Mutating a minibinder against D-beta-hydroxybutyrate dehydrogenase

The target is a bacterial D-beta-hydroxybutyrate dehydrogenase.

Target sequence: MDVNLSGAFHTMRLAMPQMAERGFGRVINIASVHGLVASVNKAPYVASKFGLVGLSRVAALEYAHQGSRETGGITVNCICPGWTETAIIEPQVQARASAHGGDRAAGIADLLAEKQPSRRTSDPSEIGALALWLCAREAHNVTGTSIPVDGGWTAQ

Starting binder sequence: MKKFKKLTKEQKKKLLKQLTDFIEFIDELRARLNSDIDPKIIFEGPDKFTVEPAQNSGKPLKKELEKVVKNLKELFKFSKELSKEVKKLKE

The two are predicted to dock like this:
Amino acid sequence: MDVNLSGAFHTMRLAMPQMAERGFGRVINIASVHGLVASVNKAPYVASKFGLVGLSRVAALEYAHQGSRETGGITVNCICPGWTETAIIEPQVQARASAHGGDRAAGIADLLAEKQPSRRTSDPSEIGALALWLCAREAHNVTGTSIPVDGGWTAQ
Amino acid sequence: MKKFKKLTKEQKKKLLKQLTDFIEFIDELRARLNSDIDPKIIFEGPDKFTVEPAQNSGKPLKKELEKVVKNLKELFKFSKELSKEVKKLKE
């Protein structure tokens, strides 16, 4: 019940020694594009996500030499989604839709037009598919990264 | 140390669904609680997969949220147990 300021880092530190004993582990933190770029009026959120990216890189480096190609090694990565079609975006979608007579598709188009060049939201299964690939043996050398799934948002 | 055991096609399909469901559920929880909960996936093999809906804002978790987080952790224990049951059926 004790909630601490570094909960994400603490959780990684509890799990990772056992990964080191086995020579295999995958830690995947779902952050945000706001762990890579800032936005006005979101200072606590942006600071939190940048911090998560930073802590993930530290953990990746500290465990990078553990294990082998044969055991799969230990990796720590972030996935940084942009607009993803889940319940969390709905208030913002509805706020935009109100300018279009309640048209949800038009509201989504407004949100995407601002920052997401692909003009398409991600599906949560696409984030899941990336997470699944990061768990594979083939991903043993993908570590300390922050992978945007953002339709080009952070490329700008 | 054990060699890495490749995931079967069936295991990959099941894990994809579990990861997708986790992402959707966490965002539903964030929307309902108006709270920033950071999802974390810890994968150590097909039989050792856990998820952590930890709060990373640096603020204490309110009592109301502690109960929800506890229930969430119990929910994701079921996915671990389900993976074990699927493995038994394949043996």

All structures and binding effects described here are computed predictions, and none is an experimental measurement.

The first mutant is F4E, in the loop at the start of the binder. F4 lies against the target's F24, T71, G72, A136 and R137, and makes a backbone hydrogen bond with target E70. Predicted binding is reduced, so the starting design remains the current lead. The model cannot place the mutant with confidence, but a plausible problem is a negative charge on a partly hydrophobic patch, near the acidic E70.

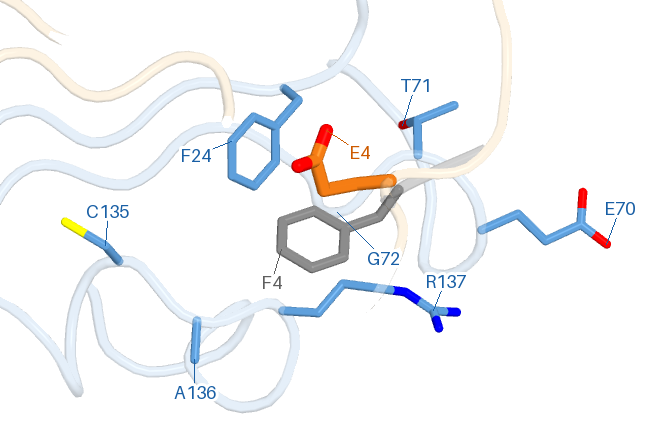
F4E near target F24, E70 and R137, with the old side chain in gray, the new one in orange and target residues in blue. Dashes in these pictures mark polar contacts in a single prediction; the description keeps to bonds found in a majority of the models.

The next mutant combines F4L, L19K and L61G. F4 sits on that same patch, L19 in the binder's first helix touches target A131 and L132, and L61 is in a loop with no lasting target contact. The combination is predicted to bind much worse, and its placement is uncertain. L19K is a suspect because it brings charge into a hydrophobic contact, though the three effects cannot be separated.

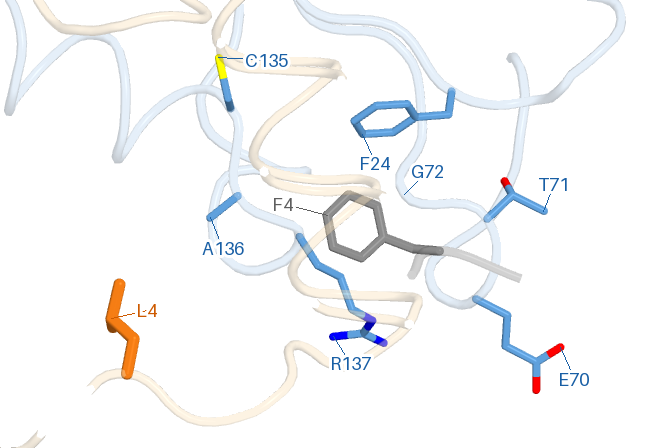
F4L, overlaid on the earlier pose, near target F24, T71 and R137.

G45P changes a glycine in the binder's first strand that only grazes target F24. This mutant is far inferior by the score, with no reliable bound structure. Proline restricts the backbone and lacks an amide hydrogen, so it may disturb the strand that pairs with the target.

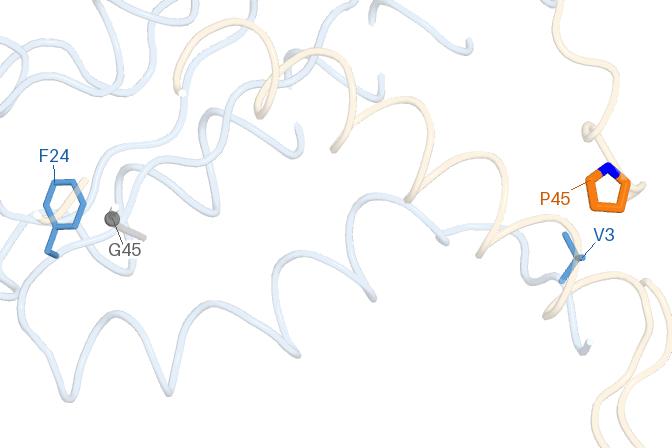
G45P, overlaid on the earlier pose, with target V3 and F24.

S35G, P39G and A54H come together. Neither S35, in a loop, nor A54, in the second strand, keeps contact with the target. P39, in the first strand, rests on target I30 and makes a backbone hydrogen bond with it. Predicted binding is improved, and this mutant becomes the current lead.

G35 now hydrogen bonds through its backbone to target K49, G39 keeps the bond to I30, and H54 reaches target A8. The binder's I23 also meets I30, and its R30 bonds to the backbone of target I30 and A31, although the salt bridge from binder E44 to target R22 is lost. Removing the proline may let the strand and helix settle closer, but no single mutation can be credited.

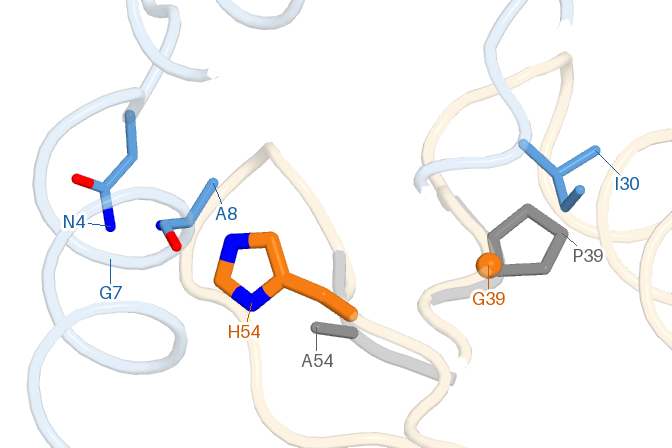
P39G and A54H with target N4, G7, A8 and I30.

F4K puts lysine where the current lead's phenylalanine touches target F24, A136 and R137 and bonds to the backbone of E70. The mutant is predicted to bind much worse and is dropped. K4 makes no consistent contact, and binder M1 leaves target R22 and G23. As with glutamate, the patch seems to disfavor a charge, and R137 may also repel this one.

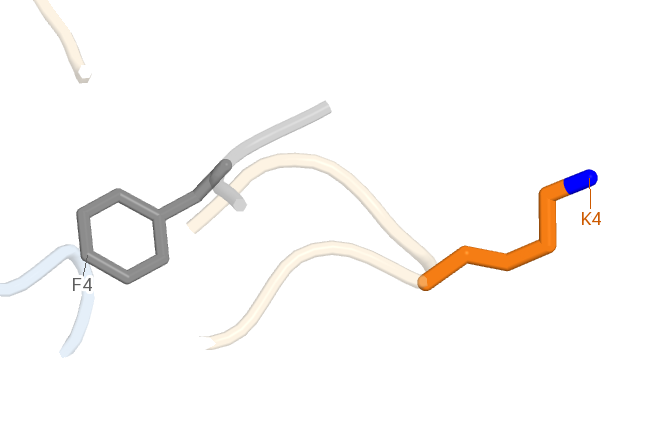
F4K, with the old binder overlaid on the new pose and no target residue near enough to draw.

L16F enlarges a first-helix leucine that lies over G128 and A129 in a target helix. Predicted binding falls sharply, and the complex is no longer modelled with confidence. Such small target residues let two helices approach closely, which probably leaves too little room for a rigid ring.

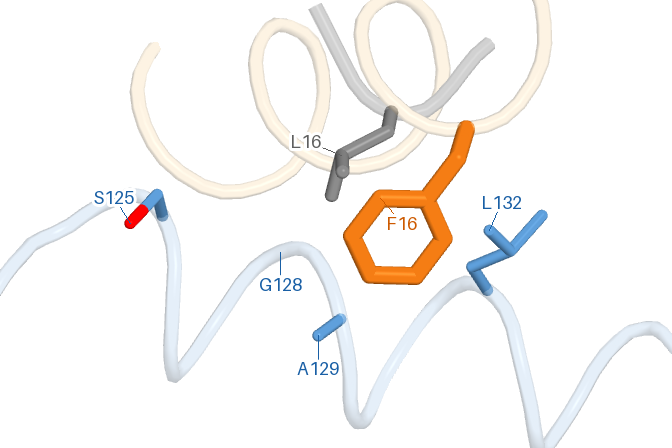
L16F, overlaid on the earlier pose, with target S125, G128, A129 and L132.

S57Q lengthens a binder loop residue that just brushes target N4. Predicted binding is essentially unchanged, and the current lead keeps its serine. Q57 skims target N4, P44 and S48, apparently too lightly to matter.

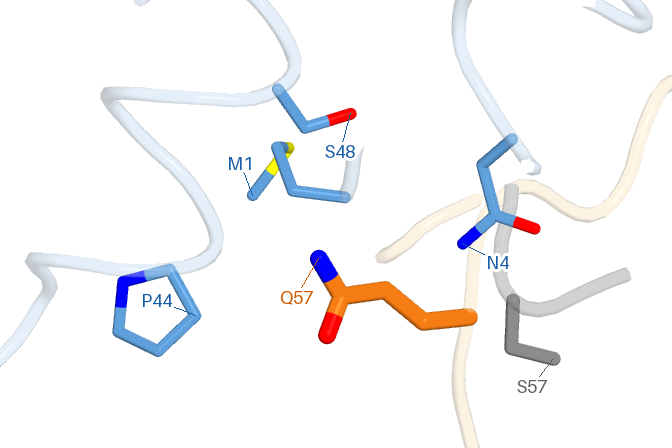
S57Q with target M1, N4, P44 and S48.

A31E replaces a first-helix alanine that touches target I88. The two designs are about level by the score, so the alanine stays. E31 still contacts I88, perhaps through the carbon part of its side chain while the charge remains in water.

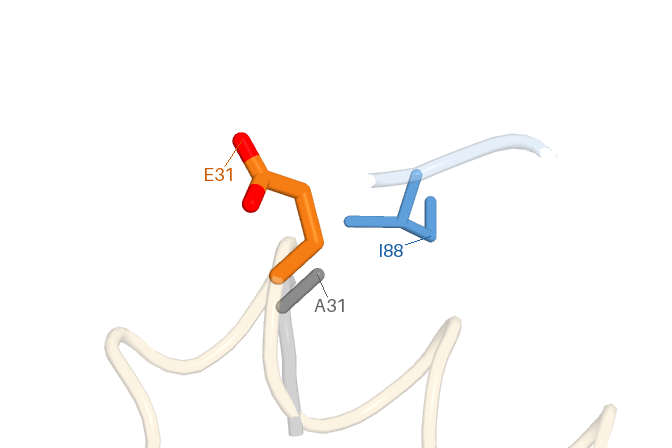
A31E beside target I88.

Next come K12F, F43V and H54F. K12, in the first helix, makes slight contact with target L132, and H54 touches target A8. F43, in the first strand, lies against target F24, R26 and C135 and shares a backbone hydrogen bond with R26. Together they greatly reduce predicted binding and leave no dependable pose. Valine would fill much less of the space around F43, though the other two mutations may share the blame.

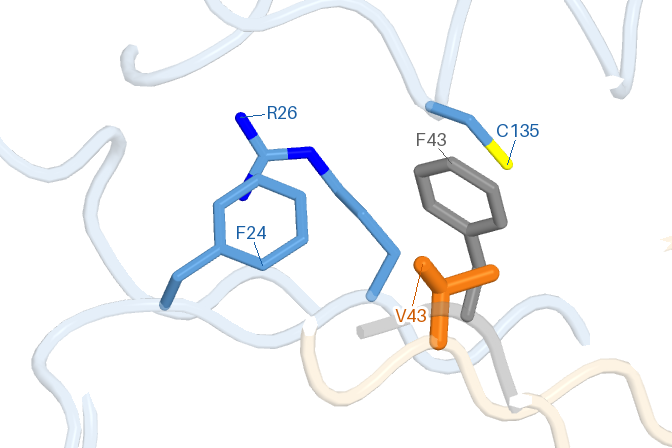
F43V with target F24, R26 and C135.

F4Q swaps the phenylalanine against target F24, A136 and R137 for glutamine. The mutant is superior by the score and takes over as the current lead. Q4 touches target F24, T71 and R137, keeps the backbone bond to E70, and adds a hydrogen bond involving the backbone with R137. Further along, binder D27 and E28 reach target I88 and A87.

So position 4 does not need a ring. Glutamine is close in shape to glutamate but neutral, which suggests that this site accepts polarity while disfavoring a charge of either sign.

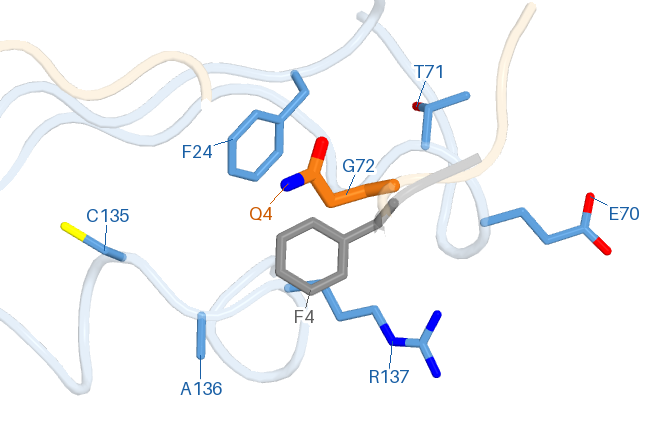
F4Q among target F24, E70, T71 and R137.

Another mutant carries Q4G, E24M and R30E. Q4 holds the contacts just described, and E24, in the first helix, touches target P124. R30, in the same helix, hydrogen bonds to target Y45, touches I88 and sits near the like charge of K49. The result is far inferior by the score, and the model finds no convincing placement. R30E might look like a cure for that repulsion, but any benefit could be hidden by the loss of the Q4 side chain or the Y45 bond.

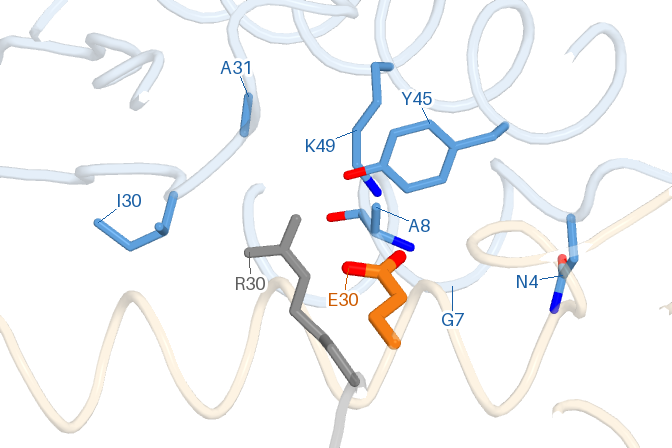
R30E, overlaid on the earlier pose, near target I30, A31, Y45 and K49.

K40Q changes a first-strand lysine that touches target T11, M12 and V27 and hydrogen bonds to T11. This mutant is predicted to bind better and is carried forward as the current lead. Q40 rests against target A8 and hydrogen bonds to both the A8 backbone and N29. Binder D36 also gains contact with target Y45, a hydrogen bond to S48 and a salt bridge with K49, while a few contacts elsewhere disappear. An amide can both donate and accept hydrogen bonds, and probably suits this uncharged site better than lysine does.

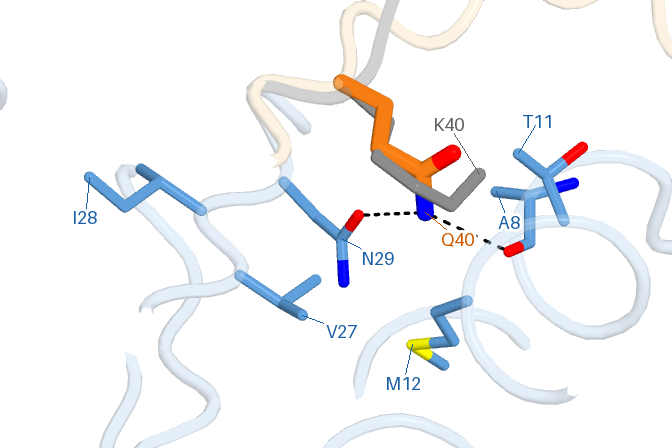
K40Q with target A8, T11, M12, V27 and N29.

N34G, F43L and G45P are tried as a set. N34 is in a loop with no persistent target contact, F43 lies against target F24, R26 and C135, and G45 grazes F24. Predicted binding is greatly reduced. L43 keeps the same partners, and P45 reaches target M19, R22 and F24, but binder Q4 loses its bonds to E70 and R137 and its contact with T71. The strand changes may unsettle that loop, though this mutant alone cannot show which is responsible.

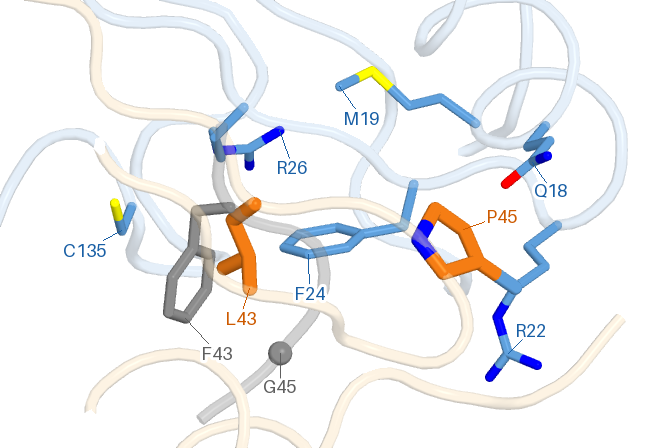
F43L and G45P near target M19, R22, F24, R26 and C135.

I41T alters a first-strand residue that meets target I28 with both its side chain and a backbone hydrogen bond. The mutant is predicted to bind far worse, and its position on the target is unresolved. Threonine is comfortable in strands, so the likelier cost is a smaller, polar side chain in a hydrophobic seam.

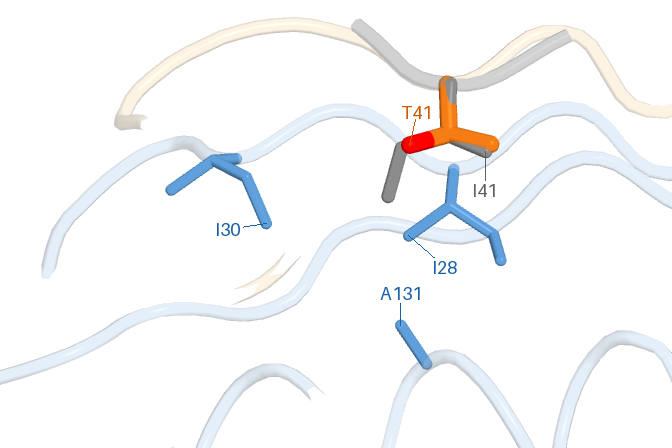
I41T with target I28, I30 and A131.

G45P is now applied alone to the current lead, where the glycine still only grazes target F24. Again it is far inferior by the score. P45 touches target R22 and F24, while binder Q4 loses its contact with T71 and its bond to R137. Every mutant with this proline has fared badly, which suggests that its backbone restriction costs more than its added contacts return.

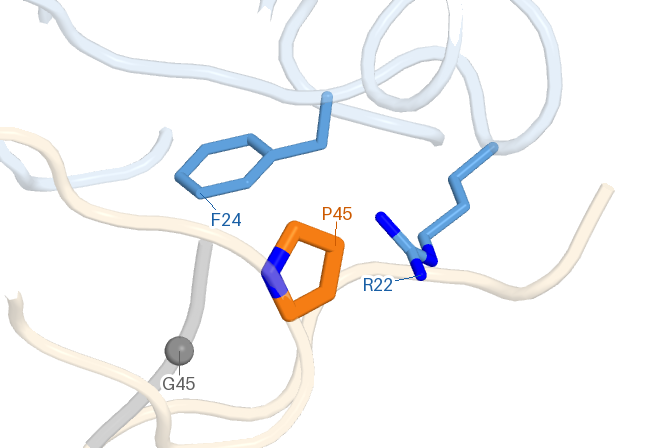
G45P beside target R22 and F24.

D36Y replaces the loop aspartate that touches target Y45, hydrogen bonds to S48 and pairs with K49. Predicted binding drops steeply, with no trustworthy structure of the complex. Tyrosine cannot form the salt bridge, and its bulk may not fit where the short acid does.

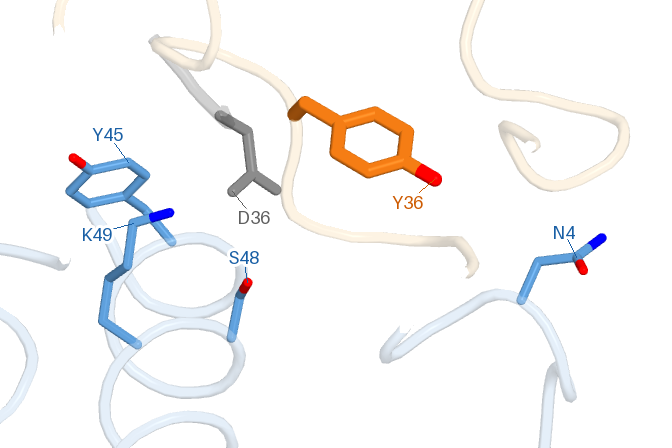
D36Y, overlaid on the earlier pose, with target N4, Y45, S48 and K49.

F43L, on its own, trims the side chain lying against target F24, R26 and C135. This mutant is predicted to bind much worse. L43 retains those partners and the backbone bond to R26, so the local contacts do not explain the loss. However, binder Q4 again lets go of E70, T71 and R137. The ring may fill the site in a way that supports the loop, which would also fit the result for the mutant containing F43V.

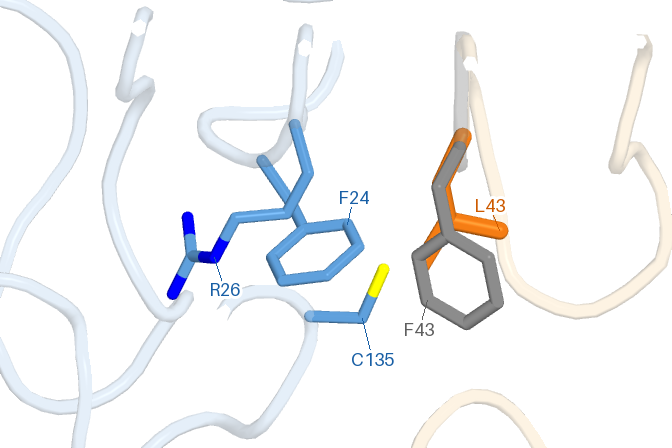
F43L with target F24, R26 and C135.

E24D, I42M and E52Q make three conservative changes. E24 touches target P124, I42 in the first strand touches T11 and A15, and E52 in the second strand brushes T11. Predicted binding is reduced, and the current lead stands. D24 keeps its contact, M42 extends to target M12 and M19, and Q52 loses touch with the target. Binder D36 also loses Y45 and S48, which may outweigh the wider reach of methionine, but the individual effects are unknown.

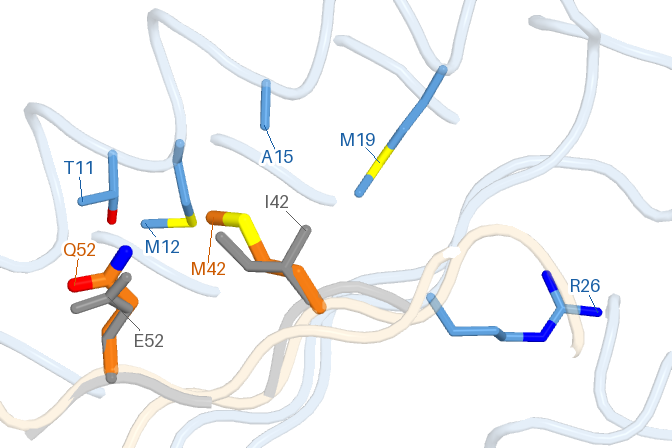
I42M and E52Q with target T11, M12, A15, M19 and R26.

The best design overall is the lead that emerged with K40Q, carrying F4Q, S35G, P39G, K40Q and A54H. It is predicted to bind far better than the starting design, and its interface is modelled with confidence.

Final binder sequence: MKKQKKLTKEQKKKLLKQLTDFIEFIDELRARLNGDIDGQIIFEGPDKFTVEPHQNSGKPLKKELEKVVKNLKELFKFSKELSKEVKKLKE

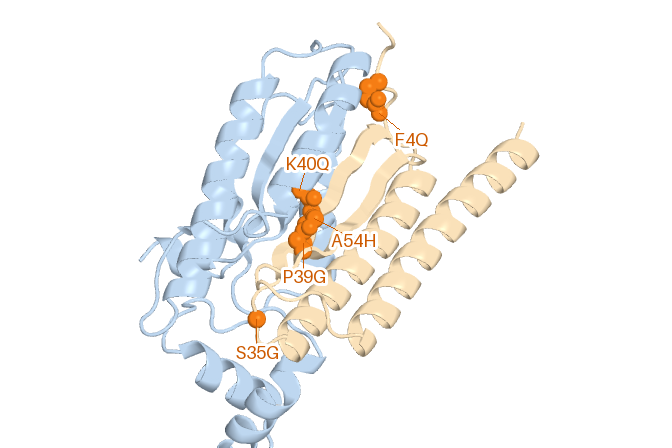
The final complex, with the target in pale blue, the binder in pale orange and side chains that differ from the start as orange spheres.

For this target, the predictions favor a binder strand that pairs with the target's backbone at R26, I28 and I30. That strand does best with hydrophobic I41 against target I28, aromatic F43 against F24, R26 and C135, and neutral Q40 bonding to A8 and N29. Alongside it, the binder's helix lays L15, L16, L19 and I23 over the target surface from P124 to L132. The loops favor an uncharged glutamine at position 4, near target F24 and R137, and a short acid at position 36, near S48 and K49. G35, G39 and H54 are supported only as a group, while positions 31 and 57 tolerate the changes tried.

The predictions argue against a charge at position 4, a bulky ring at 16 or 36, a small polar residue at 41, a smaller side chain at 43 and proline at 45. They also warn against judging a mutation by its own contacts, since it can keep or add them while another part of the binder comes loose.